Interviewer: The target is rubrerythrin from Caldanaerobius, and the binder is a nanobody.

Target sequence: MTEYYDFISKVYYALIDEAKAIKSYNVLLKMAPEEDIEIIKSIIEDEEKHYRYFLSMYMSMTYQAPPMFEIEVHLADEYADALEDALNDELGAAKYYMQILLLAPNMYYKERIHSIIVDEQIHATKLEHVYVKED

Starting nanobody: QVQLVESGGALVQPGGSLRLSCAASGFTYSLPVLRWYRQAPGKEREWVAGMLLSSGVISYEDSVKGRFTISRDDARNTVYLQMNSLKPEDTAVYYCNVRDGKKYWGQGTQVTVSS

Modelled complex:
């Protein structure tokens, strides 16, 4: 199996991961106190941008729409537990997306994926600040 | 099991300073959070400050910003709350709280600010 198919396979996983993140953050937004709403909304906007970037990469390389997928998310019952899970998910995504960056076939894709990784780390930092406040 | 021991409460004059300690150990989760709360007589317990022990991220309640500083000593597994420019309204029992999967509370230490 070539590096091309490995890259495409990982980009498809990233599409699913970003779709899950978008859905998860929209549920989290409904649990959030007023003071956290704008931060969570800004993260959702970034995750929607990331989805579009990965979708563009997939379609540009395969000349096809990605296979359909279904997303089901289940957040912890308490907001603080859901925040902890989201924080860990952001850090995990940053690590995984580094694997995609290393396989990227050109500098344009490498630069895009790098910007996504930076955003995931910024999200983790924002969530740390939210998480450390009153439980 | 998380273990918490807070100390350092005392009687101080307005404008004075005091440092509270919370010795905290036994964490098992990746994102332990240590928070200081206080409770004045007849009032609800209120959050004062917090620190994410994995990264050192800190946050303060607005009324204590600039006067209180949270810090830690890794060698002693202790988190401090340095309280400067103390006011009578800071009088309360101060509690150390840790979230490490679930919440753990100390017994409290009394701070009294009186002339």

Where does the nanobody sit?

Designer: On two helical stretches of the target, Ala80 to Leu91 and Glu128 to Val132, plus nearby Glu78 and the tail from Lys133 to Asp135. The site mixes acidic and hydrophobic side chains. Numbering is sequential along each chain, with no antibody scheme. All structures and outcomes here are computed, not measured.

Interviewer: What happens with R35K, G50A and R99L together?

Designer: Binder Arg35 hydrogen-bonds to the target backbone from Tyr131 to Lys133 and pairs with Asp135. Binder Gly50 grazes target Val132, and Arg99 forms salt bridges with target Asp81 and Asp135. The combination is predicted to diminish binding greatly. No reliable pose emerges, possibly because both arginines are gone, so the starting design stays.

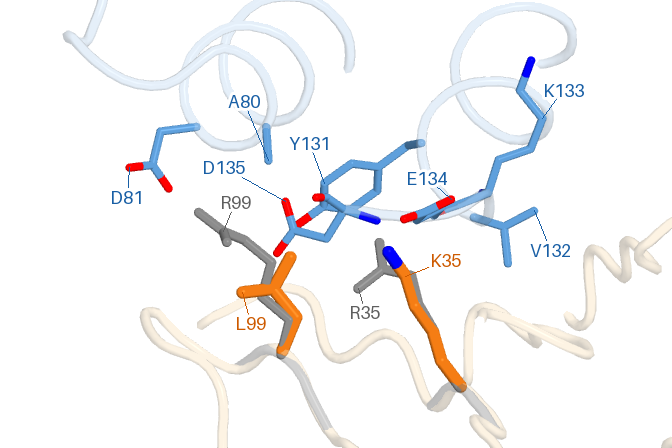
R99L and R35K overlaid on the earlier pose near target Asp81, Tyr131 and Asp135, with old side chains gray, new ones orange and target residues blue. Here and below, any dashes link polar atoms that lie close in one sampled model; the text counts only contacts that most of the models share.

Interviewer: And S30N with L31F?

Designer: In CDR1, Ser30 hardly reaches target Asn88, and Leu31 rests against target Leu87. This pair is predicted to boost binding greatly and is carried forward. Asn30 hydrogen-bonds to target Asn88, while Phe31 spreads across target Leu87, Asn88, Leu91 and Tyr131. The ring probably covers this largely hydrophobic patch more fully, though either change could contribute.

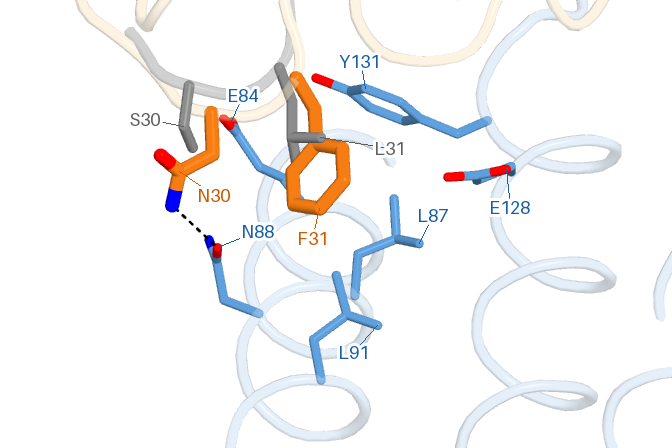
L31F and S30N beside target Leu87, Asn88, Leu91 and Tyr131.

Interviewer: What about V57L?

Designer: Val57, in CDR2, lies against target Glu128, His129 and Val132. Predicted binding is essentially unchanged, so valine stays. Leucine touches the same residues. Elsewhere, binder Tyr37 gains a hydrogen bond while binder Ser55 and Lys103 lose polar contacts, perhaps an even trade.

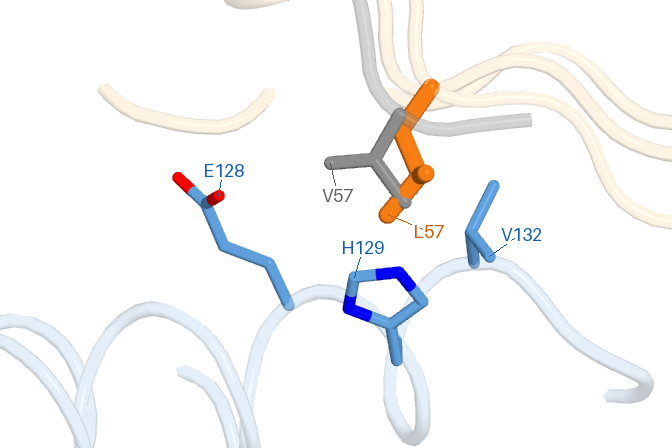
V57L beside target Glu128, His129 and Val132.

Interviewer: How does F31W with R35K fare?

Designer: Phe31 covers the target's Leu87 patch, and Arg35 holds the target's tail. The design is predicted to impair binding relative to the best design so far, and is dropped. Trp31 keeps broad contact and hydrogen-bonds to target Asn88, but Lys35 bonds only to the backbone of target Glu134. The reduced hold on the tail seems the likelier cause.

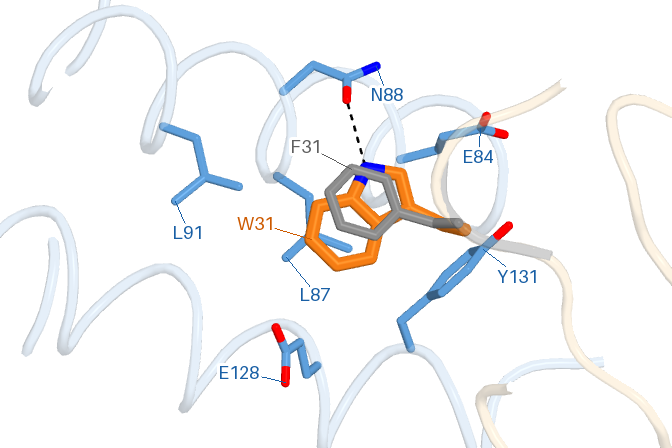
F31W among target Glu84, Leu87, Asn88 and Tyr131.

Interviewer: What of F31E, R99Y and K103T?

Designer: Phe31 sits on that same patch. In CDR3, Arg99 now pairs with target Glu78, Asp81 and Asp135, and Lys103 with target Asp135. These changes are predicted to impair binding severely and are discarded. There is no dependable pose, but adding an acid and removing positive charges plausibly clashes with an acidic site.

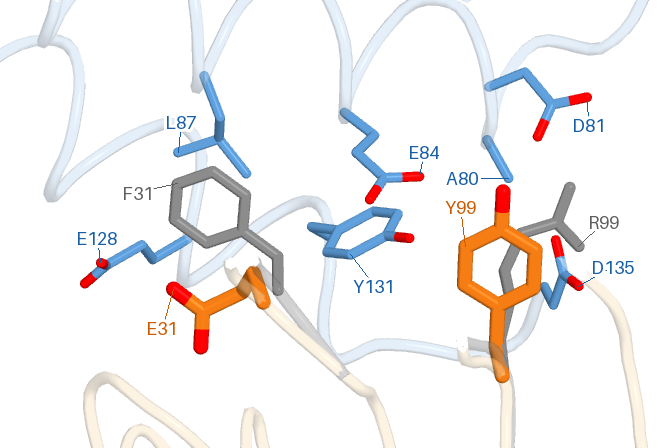
R99Y and F31E overlaid on the earlier pose near target Asp81, Leu87 and Asp135.

Interviewer: And R99K alone?

Designer: Besides its salt bridges, binder Arg99 leans on target Ala80. Lysine is predicted to improve binding, giving a new best design so far. On the target, it keeps Ala80 and Asp81, exchanges Glu78 and Asp135 for Glu84, and hydrogen-bonds to Tyr131. Its compact charged tip may fit better between the helical acids.

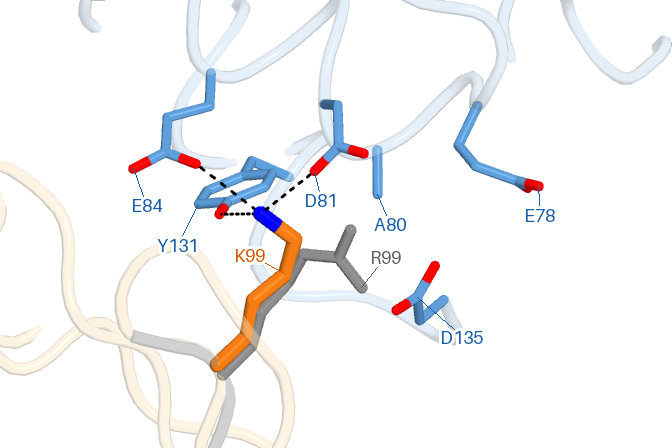
R99K among target Glu78, Asp81, Glu84, Tyr131 and Asp135.

Interviewer: What do R35S and K103Y do?

Designer: Both original residues form salt bridges with target Asp135, and Arg35 also bonds to the target backbone. Replacing them is predicted to diminish binding sharply, so both stay. The nanobody has no convincing placement, perhaps because serine is short and neither replacement complements the tail's negative charge.

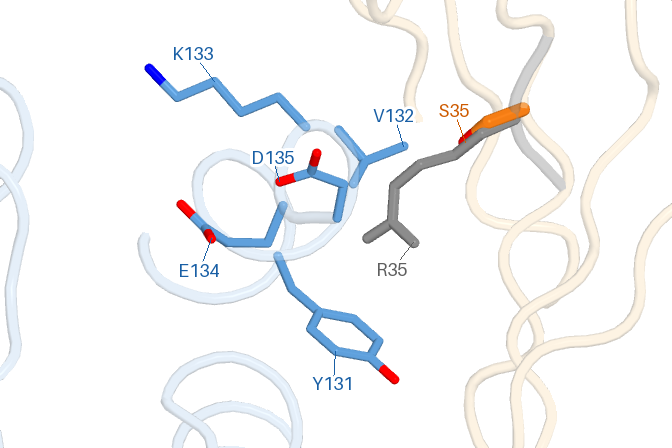
R35S near target Tyr131 through Asp135.

Interviewer: How about L34V, K102V and K103R?

Designer: Binder Leu34 and Lys102 make no lasting target contact, while Lys103 pairs with target Asp135. Together the changes are predicted to boost binding, and all are kept. Arg103 bridges target Asp81 and Asp135, and binder Tyr37 gains a bond to the latter's backbone. Arginine's broad charged group may explain this, although Val34 and Val102, still without steady contact, could act indirectly.

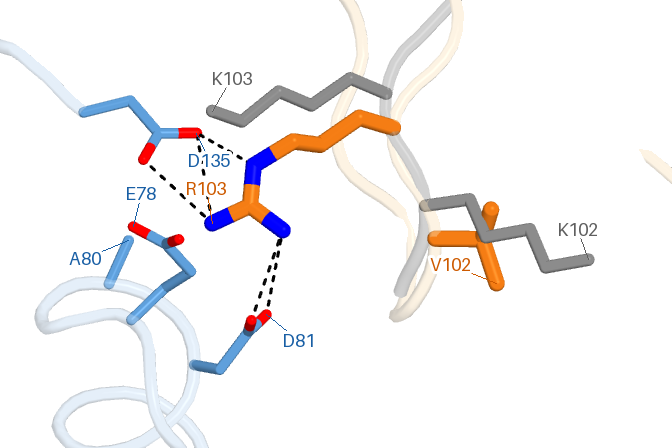
K103R and K102V with target Asp81 and Asp135.

Interviewer: What does R35H do?

Designer: Binder Arg35 bonds to the backbone of target Tyr131 and Lys133 and pairs with Asp135. Histidine is predicted to impair binding greatly and is not adopted. It hydrogen-bonds to target Asp135, but the backbone bonds vanish, and framework Trp47 loses target Lys133 and Glu134. Histidine is probably too short to organize the tail.

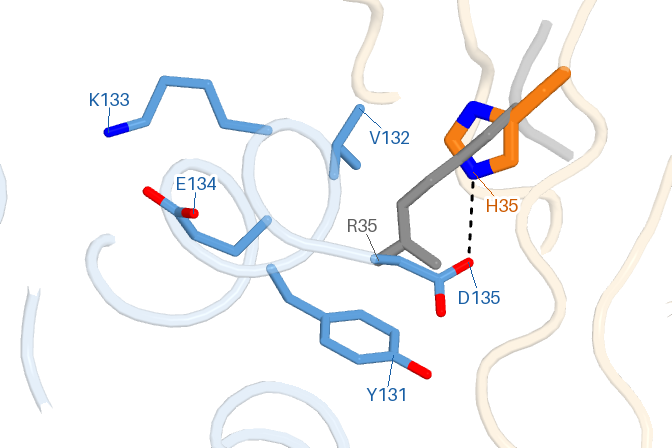
R35H beside target Tyr131, Lys133 and Asp135.

Interviewer: And R35K by itself?

Designer: It replaces the same arginine, with its backbone bonds and salt bridge. Although the charge is preserved, this is predicted to diminish binding greatly, so arginine remains. Lys35 reaches only the backbone of target Glu134, and binder Tyr37, Trp47 and Arg103 each lose contact in part or whole. The position apparently needs arginine's ability to donate hydrogen bonds in several directions.

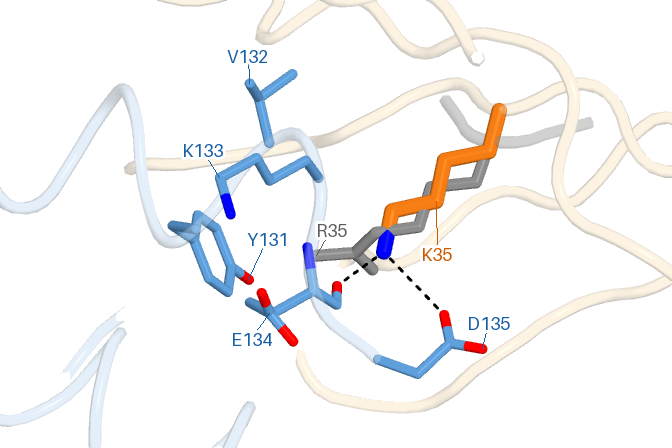
R35K beside target Lys133, Glu134 and Asp135.

Interviewer: What comes of F31L with R103N?

Designer: Phe31 spans the target's hydrophobic patch, and Arg103 links target Asp81 and Asp135. The pair is predicted to impair binding heavily and is set aside. Leu31 touches only target Glu84 and Leu87, while Asn103 makes no consistent contact. Reduced coverage and lost salt bridges may both matter.

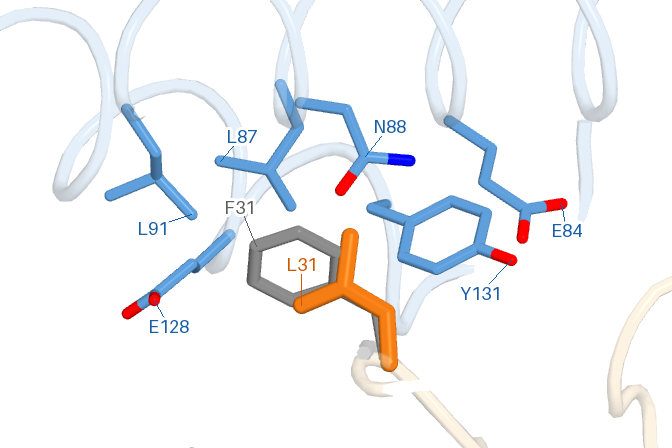
F31L near target Glu84, Leu87, Leu91 and Tyr131.

Interviewer: And V57L with G101Y?

Designer: Binder Val57 contacts target His129 and Val132, and Gly101, in CDR3, skims target Asp81 and Glu84. This design is predicted to diminish binding steeply and goes no further. It yields no trustworthy pose. Since V57L alone is neutral in an earlier design, suspicion falls on tyrosine, which may crowd the interface or distort the loop.

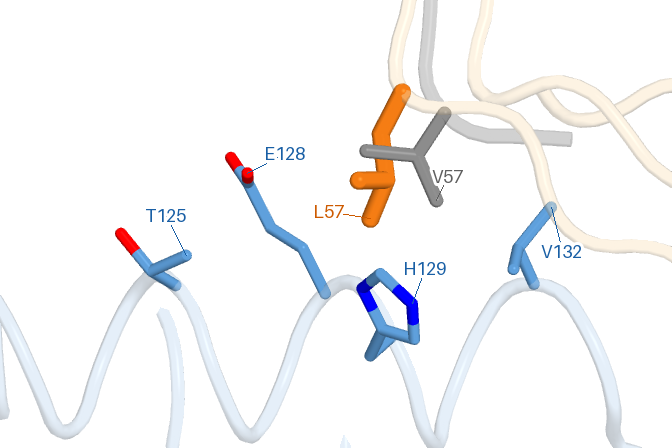
V57L near target Thr125, Glu128, His129 and Val132.

Interviewer: What about F31H?

Designer: Binder Phe31 touches target Leu87, Asn88, Leu91 and Tyr131. The change is predicted to impair binding, so phenylalanine stays. His31 hydrogen-bonds to target Asn88 and meets Glu84 and Leu87, but loses Leu91 and Tyr131. A polar bond seemingly cannot replace that hydrophobic coverage.

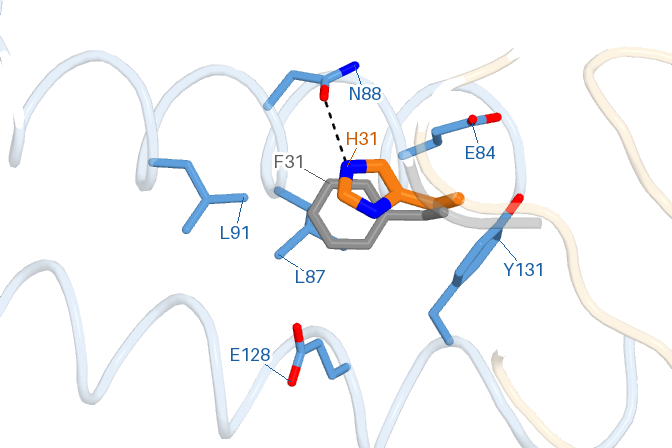
F31H among target Leu87, Asn88, Leu91 and Tyr131.

Interviewer: How do V57A and S59R fare?

Designer: In CDR2, Val57 rests on target His129 and Val132, while Ser59 brushes target Val132 and Lys133. They are predicted to diminish binding greatly, and neither change is kept. Ala57 scarcely reaches target Val132. Arg59 adds packing and a backbone bond to target His129, but lies close to the target's positive Lys133. Repulsion and the loss of valine's packing may outweigh the gains.

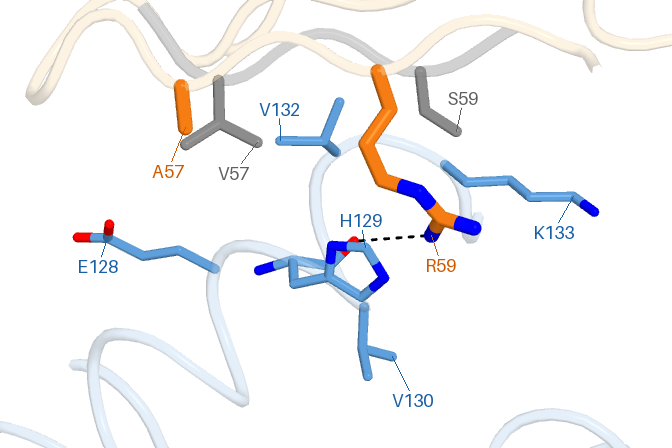
S59R and V57A beside target His129, Val132 and Lys133.

Interviewer: What happens with Y29H, I58A and G101T?

Designer: All three binder residues touch the target only lightly: Tyr29 at Glu84, Ile58 at Val132, and Gly101 at Asp81 and Glu84. The set is predicted to impair binding severely and is dropped. His29 hydrogen-bonds to target Glu84, Ala58 still grazes target Val132, and Thr101 has no stable contact. Binder Arg103 swaps target Asp81 for Glu78. These contacts do not explain so large an effect.

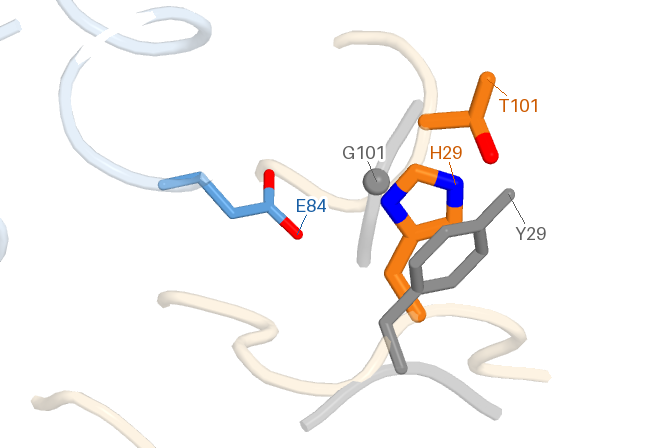
Y29H and G101T with target Glu84.

Interviewer: And L52I with R103E?

Designer: Leu52, in CDR2, nestles against target Glu128, Tyr131 and Val132, and Arg103 pairs with target Asp81 and Asp135. The changes are predicted to diminish binding sharply and are rejected. No credible pose results. Glutamate facing those aspartates is a likely cause, though isoleucine's different branching could contribute.

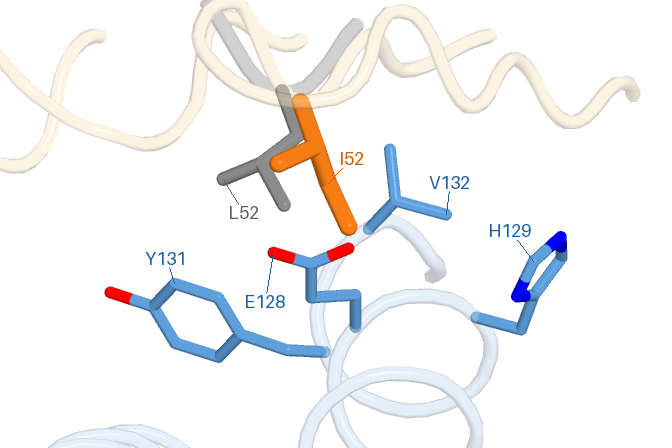
L52I overlaid on the earlier pose near target Glu128, Tyr131 and Val132.

Interviewer: Which design is best overall?

Designer: The one carrying S30N, L31F, L34V, R99K, K102V and K103R. It is predicted to improve binding greatly over the start, with a confidently modelled interface.

Its sequence: QVQLVESGGALVQPGGSLRLSCAASGFTYNFPVVRWYRQAPGKEREWVAGMLLSSGVISYEDSVKGRFTISRDDARNTVYLQMNSLKPEDTAVYYCNVKDGVRYWGQGTQVTVSS

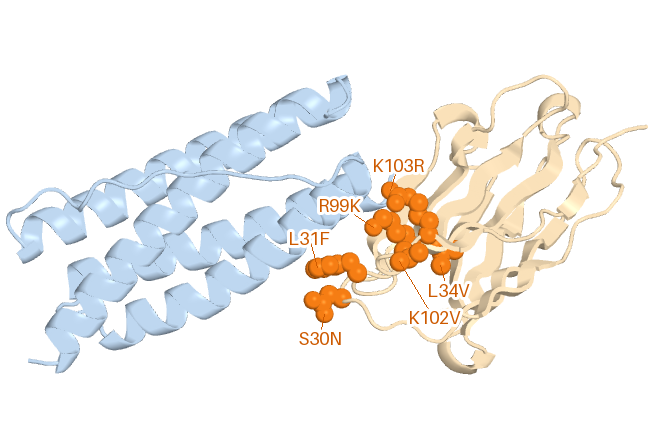
The final complex, with the target pale blue, the binder pale orange and side chains that differ from the start as orange spheres.

Interviewer: So what does this target want from a binder?

Designer: The predictions favor arginine at binder position 35 to hold the backbone and charge of the target's tail, with binder Tyr37 and Trp47 alongside. They favor a hydrophobic ring, Phe31, over target Leu87, Leu91 and Tyr131, with Asn30 bonding to target Asn88. In CDR3, they favor positive Lys99 and Arg103 facing target Asp81, Glu84 and Asp135. Binder Val33, Leu52 and Val57 supply nonpolar packing around target Val132, and Ser55 bonds to target Glu128.

They argue against replacing binder Arg35, even with lysine, and against a smaller or polar residue at 31. More tentatively, since those changes come in groups, they disfavor removing positive charge at 99 or 103, adding acids, enlarging binder Gly101, or placing a positive side chain beside target Lys133.